# Tuning a nanobody against a BrnT family toxin

Target, a bacterial BrnT family toxin: MNFEWNELKDQRNYKKHGIFFAEAATALFDPHAIQIPDHDSDSSEERFIALGYSIKSRLLIVVYTIRTYVGKEEVYRIISARKATKTEQKQYEK

Starting nanobody, numbered sequentially along the chain: DVQLVESGGGLVQAGGSLGLSCAASGTIFDLNAMGWYRQAPGKQREMVATSFLSTAKAYADSAKGRFTISRDNAKNTVYLQMNSLKPEDTAVYYCNYLDFDPDPYSEQYWGQGTQVTVSS

Predicted complex (target, then binder):
Amino acid sequence: MNFEWNELKDQRNYKKHGIFFAEAATALFDPHAIQIPDHDSDSSEERFIALGYSIKSRLLIVVYTIRTYVGKEEVYRIISARKATKTEQKQYEK
Amino acid sequence: DVQLVESGGGLVQAGGSLGLSCAASGTIFDLNAMGWYRQAPGKQREMVATSFLSTAKAYADSAKGRFTISRDNAKNTVYLQMNSLKPEDTAVYYCNYLDFDPDPYSEQYWGQGTQVTVSS
Repeated sequence: MNFEWNELKDQRNYKKHGIFFAEAATALFDPHAIQIPDHDSDSSEERFIALGYSIKSRLLIVVYTIRTYVGKEEVYRIISARKATKTEQKQYEK
Repeated sequence: DVQLVESGGGLVQAGGSLGLSCAASGTIFDLNAMGWYRQAPGKQREMVATSFLSTAKAYADSAKGRFTISRDNAKNTVYLQMNSLKPEDTAVYYCNYLDFDPDPYSEQYWGQGTQVTVSS
């Protein structure tokens, strides 16, 4: 699985939420992760939201996009990440 | 504590290749990420490539197709093979170690950096 992200956004996300994008990416490996599209985006690039446990055993909300290049495998671009709220945790546990 | 020892920097002509390595020692946590960042004069530090989990990798847009990160877990060593180098790749390259220890502190460590200079 291949990932990418903007370094400045990674630094800002860590300062704001305490989560590095490298950890956030690990939440996409959770086999029980819930994934939904983000239809509120005004860009031409569709965004997705994953609710899953990271390797550090923290339940995260991860916003990402998927980029597919001609003749190449998919790349997951991490946009933002934060801890799940109590309401989101209940959704995951159902 | 983790200590990082970088090697492999130097001067190379545009279009050339250079390999970097970074060995981690000390108190190594099994679940970690190791990678390469760079900082050119007057610019902010940027991620170049990160290896985490046994098979997961992240690359900056500027590195894709030219740079390859690899890892020898037995040696706690990460490598960056840089091909098709351009003058804009000139920077100090820093090794980074980030542990995924679920205890309350995630620790991040940096090497002292190695200079890569790409001449026209």

Every structure and binding outcome described here is a computational prediction, not a measurement.

## 1. Position 58

The first mutant has tryptophan in place of the nanobody's Ala58, a CDR2 residue resting against target strand residues Phe3 and Trp5. Predicted binding is reduced, so the starting design remains the current lead. No reliable binding pose emerges, probably because the indole cannot fit where a methyl group sat.

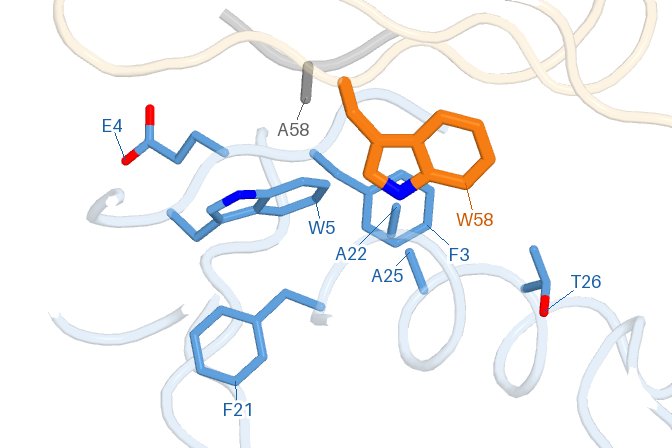
Tryptophan in place of Ala58 near target Phe3 and Trp5, with the old side chain gray, the new one orange and target residues blue. The close-ups each come from a single predicted structure, whose polar contacts are dashed; the text goes by what most predictions agree on, which may be fewer bonds.

## 2. Positions 30 and 52

Serine replaces Asp30 in CDR1, which has no stable target contact, and isoleucine replaces Phe52 in CDR2, which lies against target Phe3, Trp5, Ala25 and Thr26. The modelled interaction gets much stronger, and both substitutions are carried forward.

Ile52 nestles against target Trp5 and Ala22, while the nanobody's Lys57 gains a backbone hydrogen bond to target Met1. Ser30 stays out of contact. A compact, branched side chain may fit better between the target's strand and helix, though neither substitution is tested alone.

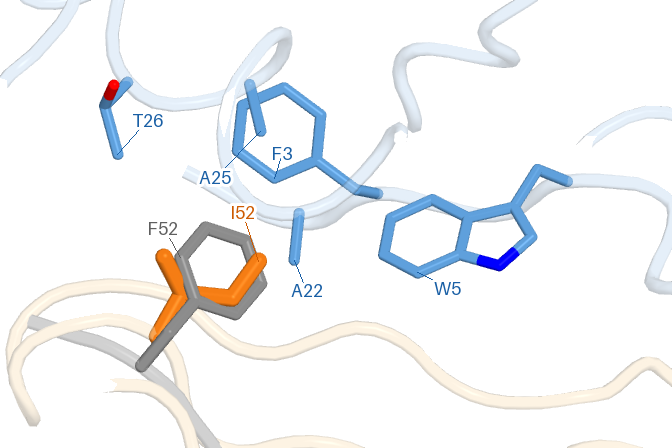
Isoleucine in place of Phe52, with target Phe3, Trp5, Ala22 and Thr26.

## 3. Positions 52, 55, 101 and 102

Phenylalanine returns in place of Ile52, beside target Trp5 and Ala22, and aspartate replaces Thr55, which grazes target Met1 and Phe29. In CDR3, asparagine replaces Asp101, which hydrogen-bonds through its backbone to target Lys56, and threonine replaces Pro102, which brushes that lysine.

This mutant scores far below the current lead and has no dependable pose. Restored bulk at 52 and a charge near the target's Phe29 are plausible causes.

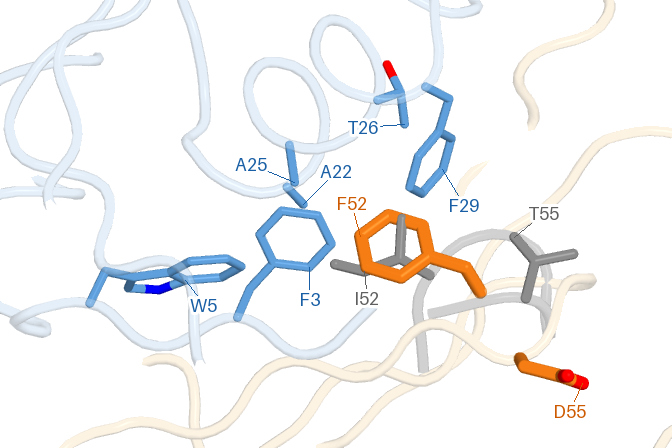
Phenylalanine in place of Ile52 and aspartate in place of Thr55, with target Trp5, Ala22 and Phe29.

## 4. Positions 53, 56, 100 and 106

Valines replace Leu53, which contacts target Thr26, Phe29 and Ile55, and Ala56, which contacts target Phe3 and Phe29. Methionine replaces Phe100, set against target Ala22, Glu23, Ile55 and Lys56. Lysine replaces Ser106, which touches target Phe20 and hydrogen-bonds to Lys56.

Predicted binding is much weaker, and the pose is uncertain. Reshaped hydrophobic contacts or repulsion from the target's lysine could be responsible.

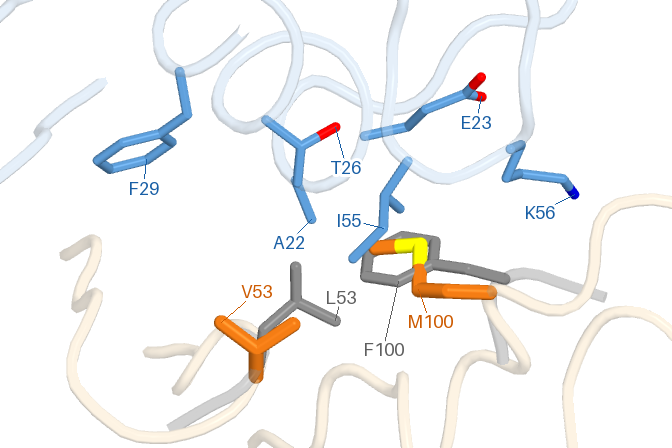
Methionine in place of Phe100 and valine in place of Leu53, with target Glu23, Thr26, Phe29 and Ile55.

## 5. Positions 52 and 100

Aspartate stands in place of Ile52, next to target Trp5 and Ala22, and methionine in place of Phe100, which bridges the target's helix and its Ile55 loop. The pair is expected to reduce affinity sharply. No convincing pose forms. Burying a carboxylate is usually costly, and losing the flat aromatic ring may add to the penalty.

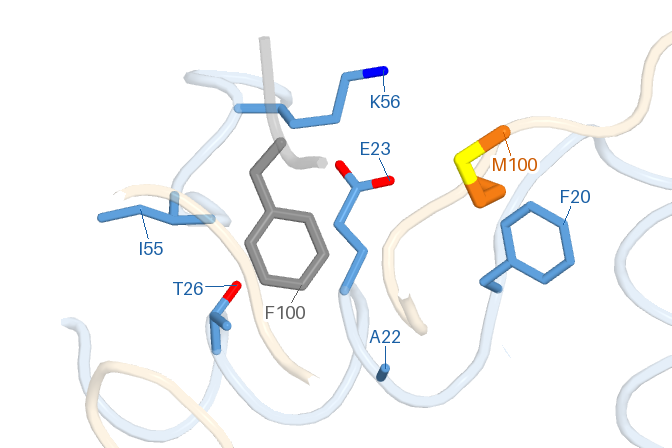
Methionine in place of Phe100, laid onto the earlier design's pose, with target Ala22, Glu23, Ile55 and Lys56.

## 6. Positions 58 and 105

Leucine replaces Ala58, against target Phe3 and Trp5, and arginine replaces Tyr105, which skims target Lys56. The modelled interaction gets far weaker, leaving no trustworthy pose. Crowding at 58 would echo mutant 1, although arginine near a lysine may also hurt.

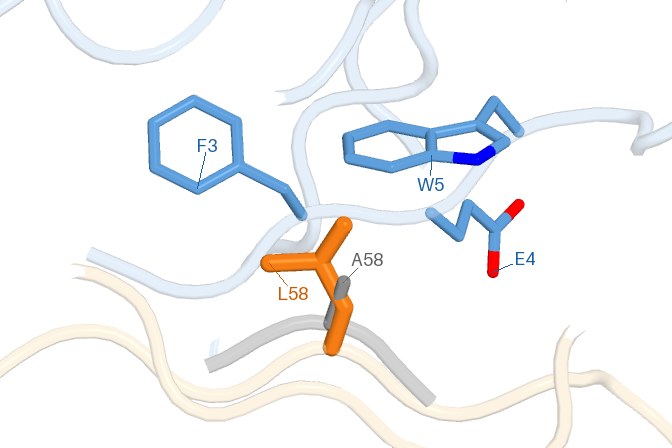
Leucine in place of Ala58, with target Phe3, Glu4 and Trp5.

## 7. Position 57

This mutant carries threonine in place of Lys57, whose backbone pairs with target Met1 and Phe3. Predicted binding is improved, making it the current lead.

Thr57 keeps only the bond to target Phe3. In CDR3, Glu107 gains a hydrogen bond to target Tyr14 and a salt bridge to target Lys56, which Ser106 releases. Threonine favors extended backbones, so it may steady the strand pairing.

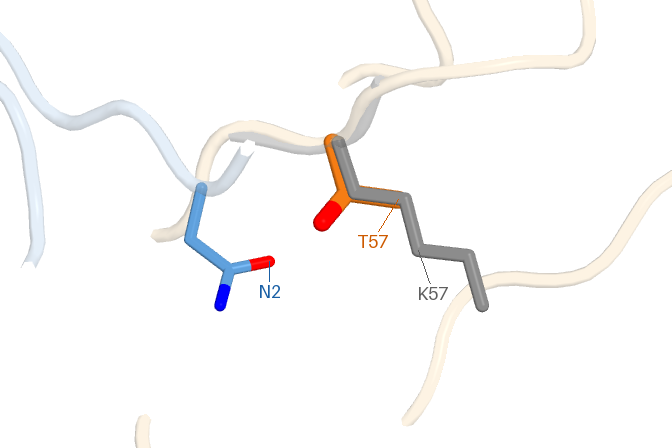
Threonine in place of Lys57, beside target Asn2.

## 8. Position 98

Methionine goes in place of Leu98, a CDR3 residue lying on the target's Phe20 loop. Predicted binding is greatly reduced. Met98 still reaches target Phe20, but the nanobody's Phe100 loses a contact with target Thr26. Leucine's branched shape may help seat CDR3 in a way a flexible chain cannot.

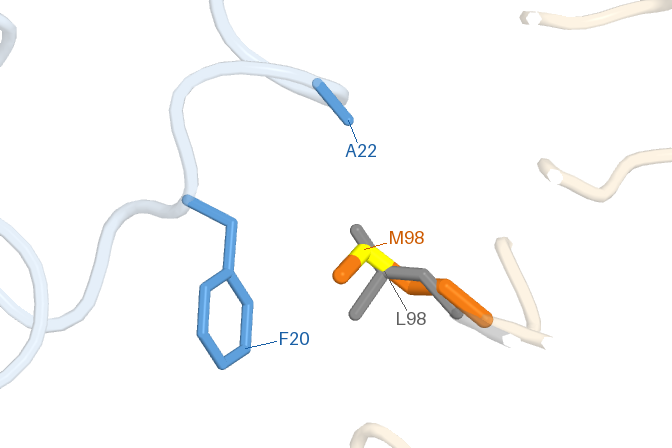
Methionine in place of Leu98, with target Phe20 and Ala22.

## 9. Positions 55 and 102

Valine replaces Thr55, at the fringe of target Met1 and Phe29, and threonine replaces Pro102, at the fringe of target Lys56. The mutant scores below the current lead.

Val55 settles on target Phe29, Thr102 and Phe100 make backbone hydrogen bonds with target Lys56, and Ser106 meets target Phe20. However, Leu53 leaves target Phe29, Phe100 leaves target Thr26, and Glu107 releases target Tyr14. The gains apparently fail to repay the losses.

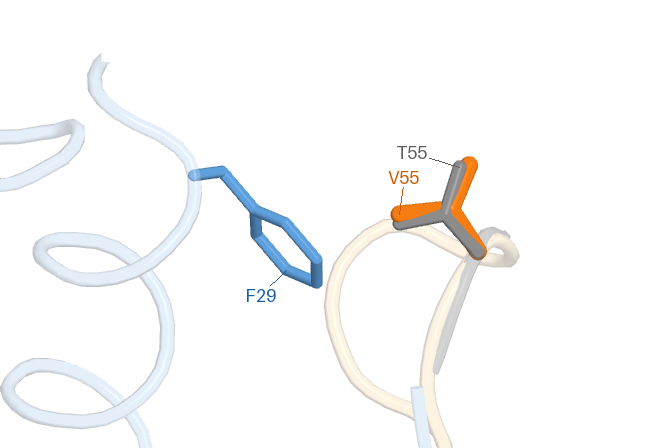
Valine in place of Thr55, beside target Phe29.

## 10. Positions 31, 102, 105 and 106

Arginine replaces Leu31, a CDR1 residue on target Ile55, and threonine replaces Pro102, which grazes target Lys56. Proline replaces Tyr105 and valine replaces Ser106, neither of which now has a stable contact. The set is expected to enhance affinity, and all four join the current lead.

Arg31 keeps the contact with target Ile55 and hydrogen-bonds to its backbone. Thr102 makes a backbone hydrogen bond with target Lys56, Val106 covers target Phe20 and Lys56, and Pro105 stays clear. The nanobody's framework Tyr37 now hydrogen-bonds to target helix residues Asp10 and Gln11. These gains seem to outweigh losing Glu107's polar contacts and Phe100's contact with target Thr26, but no substitution can be credited alone.

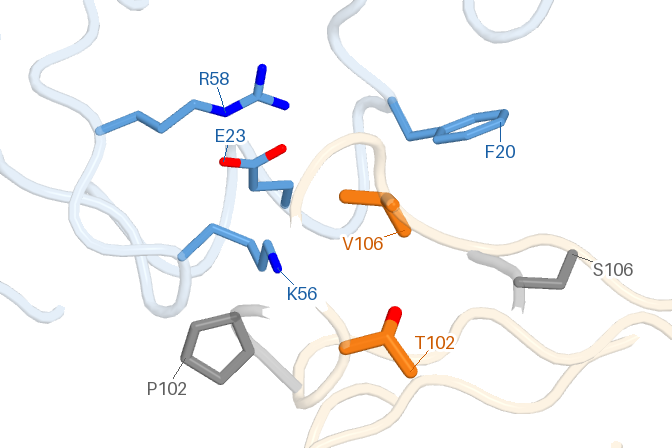
Valine in place of Ser106 and threonine in place of Pro102, with the old binder laid onto the new pose, near target Phe20 and Lys56.

## 11. Positions 54 and 101

Glycine replaces Ser54 and asparagine replaces Asp101, neither in steady contact with the target. Predicted binding is essentially unchanged, and the current lead stays. The new residues also lack contacts, which likely explains the tolerance.

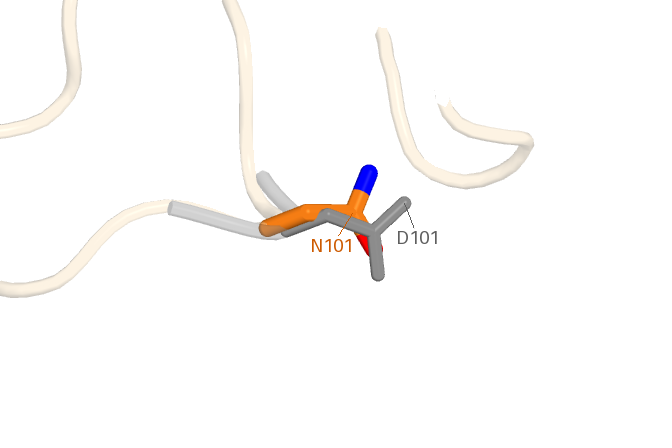
Asparagine in place of Asp101, with no target residue close enough to draw.

## 12. Positions 50, 58, 102 and 103

Isoleucine replaces Thr50, on target Trp5, and proline replaces Ala58, on target Phe3 and Trp5. Asparagines replace Thr102, hydrogen-bonded to target Lys56, and Asp103, which brushes it. Predicted binding falls steeply, with no reliable pose. Proline may distort the pairing strand, though the other substitutions could contribute.

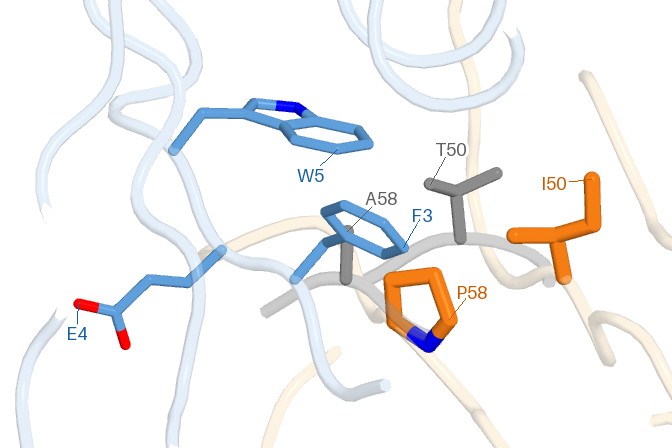
Proline in place of Ala58 and isoleucine in place of Thr50, with target Phe3 and Trp5.

## 13. Positions 55, 57, 59 and 103

Serine replaces Thr55, near target Met1 and Phe29, and glycine replaces Asp103, near target Lys56. Isoleucine replaces Thr57, backbone-paired with target Phe3, and tryptophan replaces Tyr59, backbone-paired with target Phe3 and Trp5. The result scores far below the current lead.

Trp59 loses the bond to target Trp5, Tyr37 its bond to target Gln11, and Lys64 its packing on target Glu4. These losses suggest a shift along the strand.

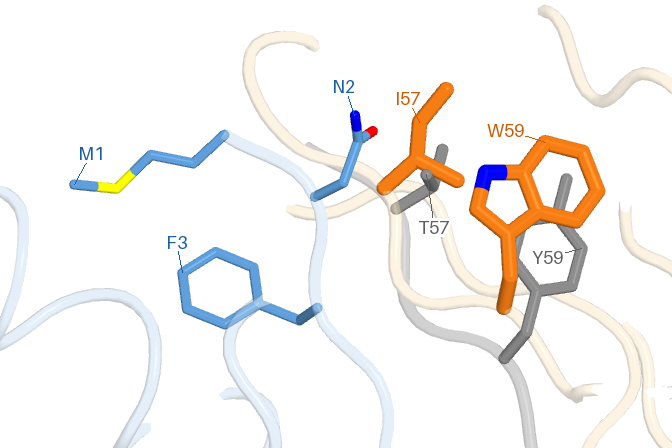
Tryptophan in place of Tyr59 and isoleucine in place of Thr57, with target Met1, Asn2 and Phe3.

## 14. Positions 53 and 98

Aspartate replaces Leu53, against target Thr26, Phe29 and Ile55, and methionine replaces Leu98, on target Phe20. The modelled interaction gets much weaker.

Asp53 retains only target Ile55, and Tyr37 trades target Asp10 and Gln11 for Glu7, while Thr57 gains bonds to target Met1 and Asn2. Charge probably suits this hydrophobic patch poorly, and Met98 is already unfavorable alone in mutant 8.

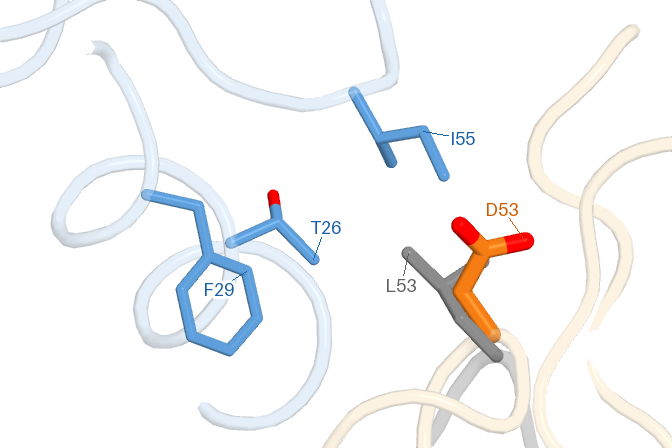
Aspartate in place of Leu53, with target Thr26, Phe29 and Ile55.

## 15. Positions 59 and 98

Phenylalanine replaces Tyr59, paired with the target strand, and arginine replaces Leu98, on target Phe20. Predicted binding is far weaker.

Arg98 forms a salt bridge with target Asp10, but Tyr37 loses that residue and Gln11, and Phe59 loses the backbone bond to target Trp5. Arginine may be displacing a more useful contact.

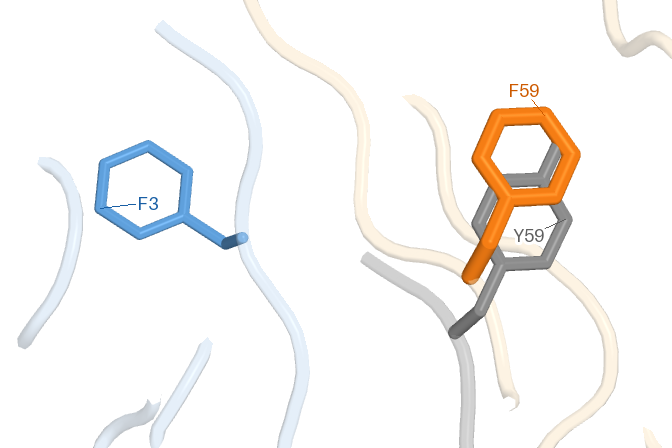
Phenylalanine in place of Tyr59, beside target Phe3.

## 16. Positions 50 and 101

Arginine stands in place of Thr50, on target Trp5, and lysine in place of Asp101, which has no steady contact. A large drop in affinity is predicted.

Lys101 gains a backbone hydrogen bond with target Lys56, but Arg50 only skims target Trp5 and Ala22, and Tyr37 loses target Asp10 and Gln11. A long, charged chain probably fits poorly beside the tryptophan.

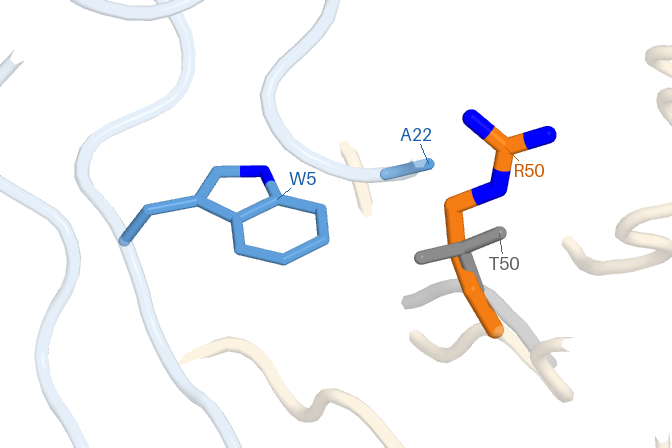
Arginine in place of Thr50, with target Trp5 and Ala22.

## 17. Positions 31 and 58

Tyrosine replaces Arg31, which hydrogen-bonds to the backbone of target Ile55, and leucine replaces Ala58, on target Phe3 and Trp5. The mutant scores far below the current lead, without a credible pose. Crowding at 58 is again likely, perhaps compounded by removing the arginine.

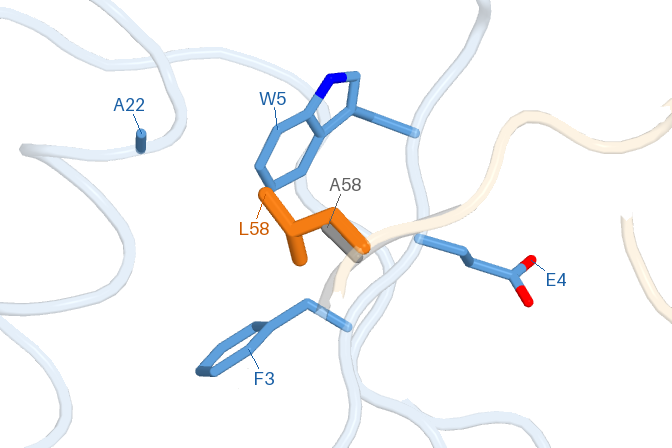
Leucine in place of Ala58, laid onto the earlier design's pose, with target Phe3 and Trp5.

## 18. Positions 98 and 104

Phenylalanine replaces Leu98, on target Phe20, and tyrosine replaces Pro104, which grazes target Lys56. Predicted binding is sharply reduced. Both keep their predecessors' contacts, yet Tyr37 loses target Asp10 and Gln11. Extra bulk or a looser CDR3 may shift the fit.

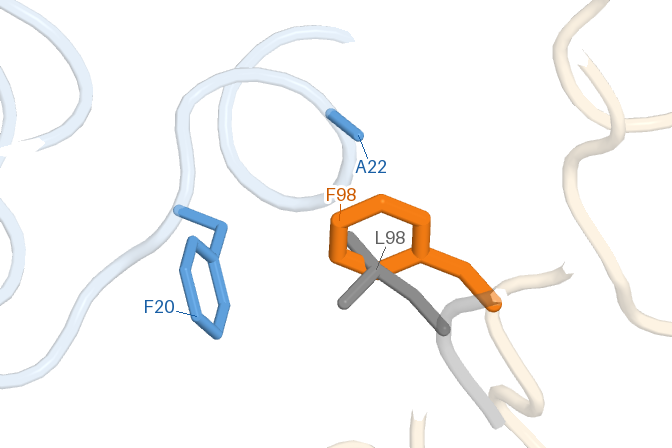
Phenylalanine in place of Leu98, with target Phe20 and Ala22.

## 19. Positions 98 and 100

Arginine replaces Leu98, on target Phe20, and tryptophan replaces Phe100, against target Ala22, Glu23, Ile55 and Lys56. The modelled interaction gets far weaker. Arg98 still touches target Phe20, but Trp100 misses target Glu23, and Tyr37 again loses target Asp10 and Gln11. The larger side chains may keep the surfaces from closing.

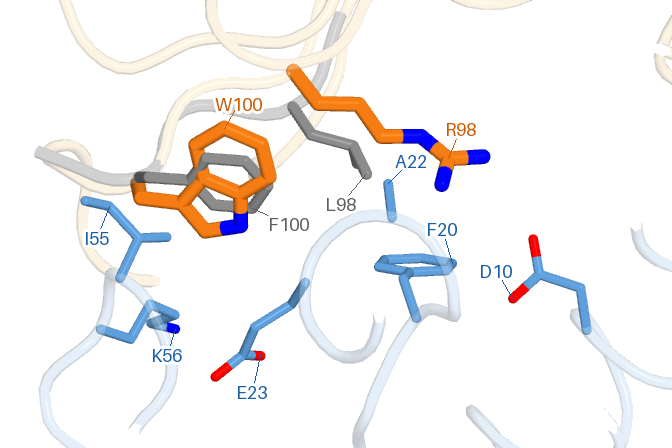
Tryptophan in place of Phe100 and arginine in place of Leu98, with target Phe20, Glu23 and Lys56.

## What the target wants

The best design is mutant 10, which carries Ser30, Arg31, Ile52, Thr57, Thr102, Pro105 and Val106. It scores far above the starting nanobody and has a confidently predicted interface.

Its sequence: DVQLVESGGGLVQAGGSLGLSCAASGTIFSRNAMGWYRQAPGKQREMVATSILSTATAYADSAKGRFTISRDNAKNTVYLQMNSLKPEDTAVYYCNYLDFDTDPPVEQYWGQGTQVTVSS

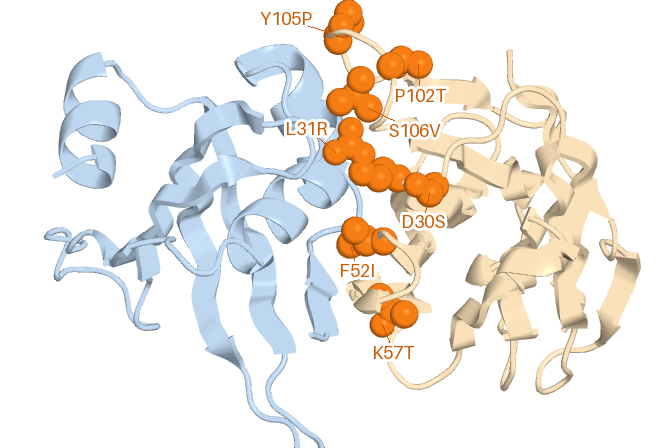
The whole final complex, with the target pale blue, the nanobody pale orange and side chains that differ from the start as orange spheres.

The predictions favor a CDR2 that pairs its backbone with target Phe3 and Trp5, using Thr57 and Tyr59 around a tiny Ala58. Nearby they favor compact, uncharged side chains: Thr50 and Ile52 against target Trp5, and Leu53 against target Thr26 and Phe29.

In CDR3, they favor Leu98 on target Phe20, since every mutant replacing it fares much worse, and Phe100 between the target's helix and its Ile55 loop. Arg31, Thr102 and Val106 engage that loop and are supported as a group. Tyr37's bonds to target Asp10 and Gln11 also appear worth preserving, though their loss may be a symptom of poor fit.

The predictions argue against bulk at 58, charge at 50, 52 or 53, and exchanging snug hydrophobic packing for a new polar contact.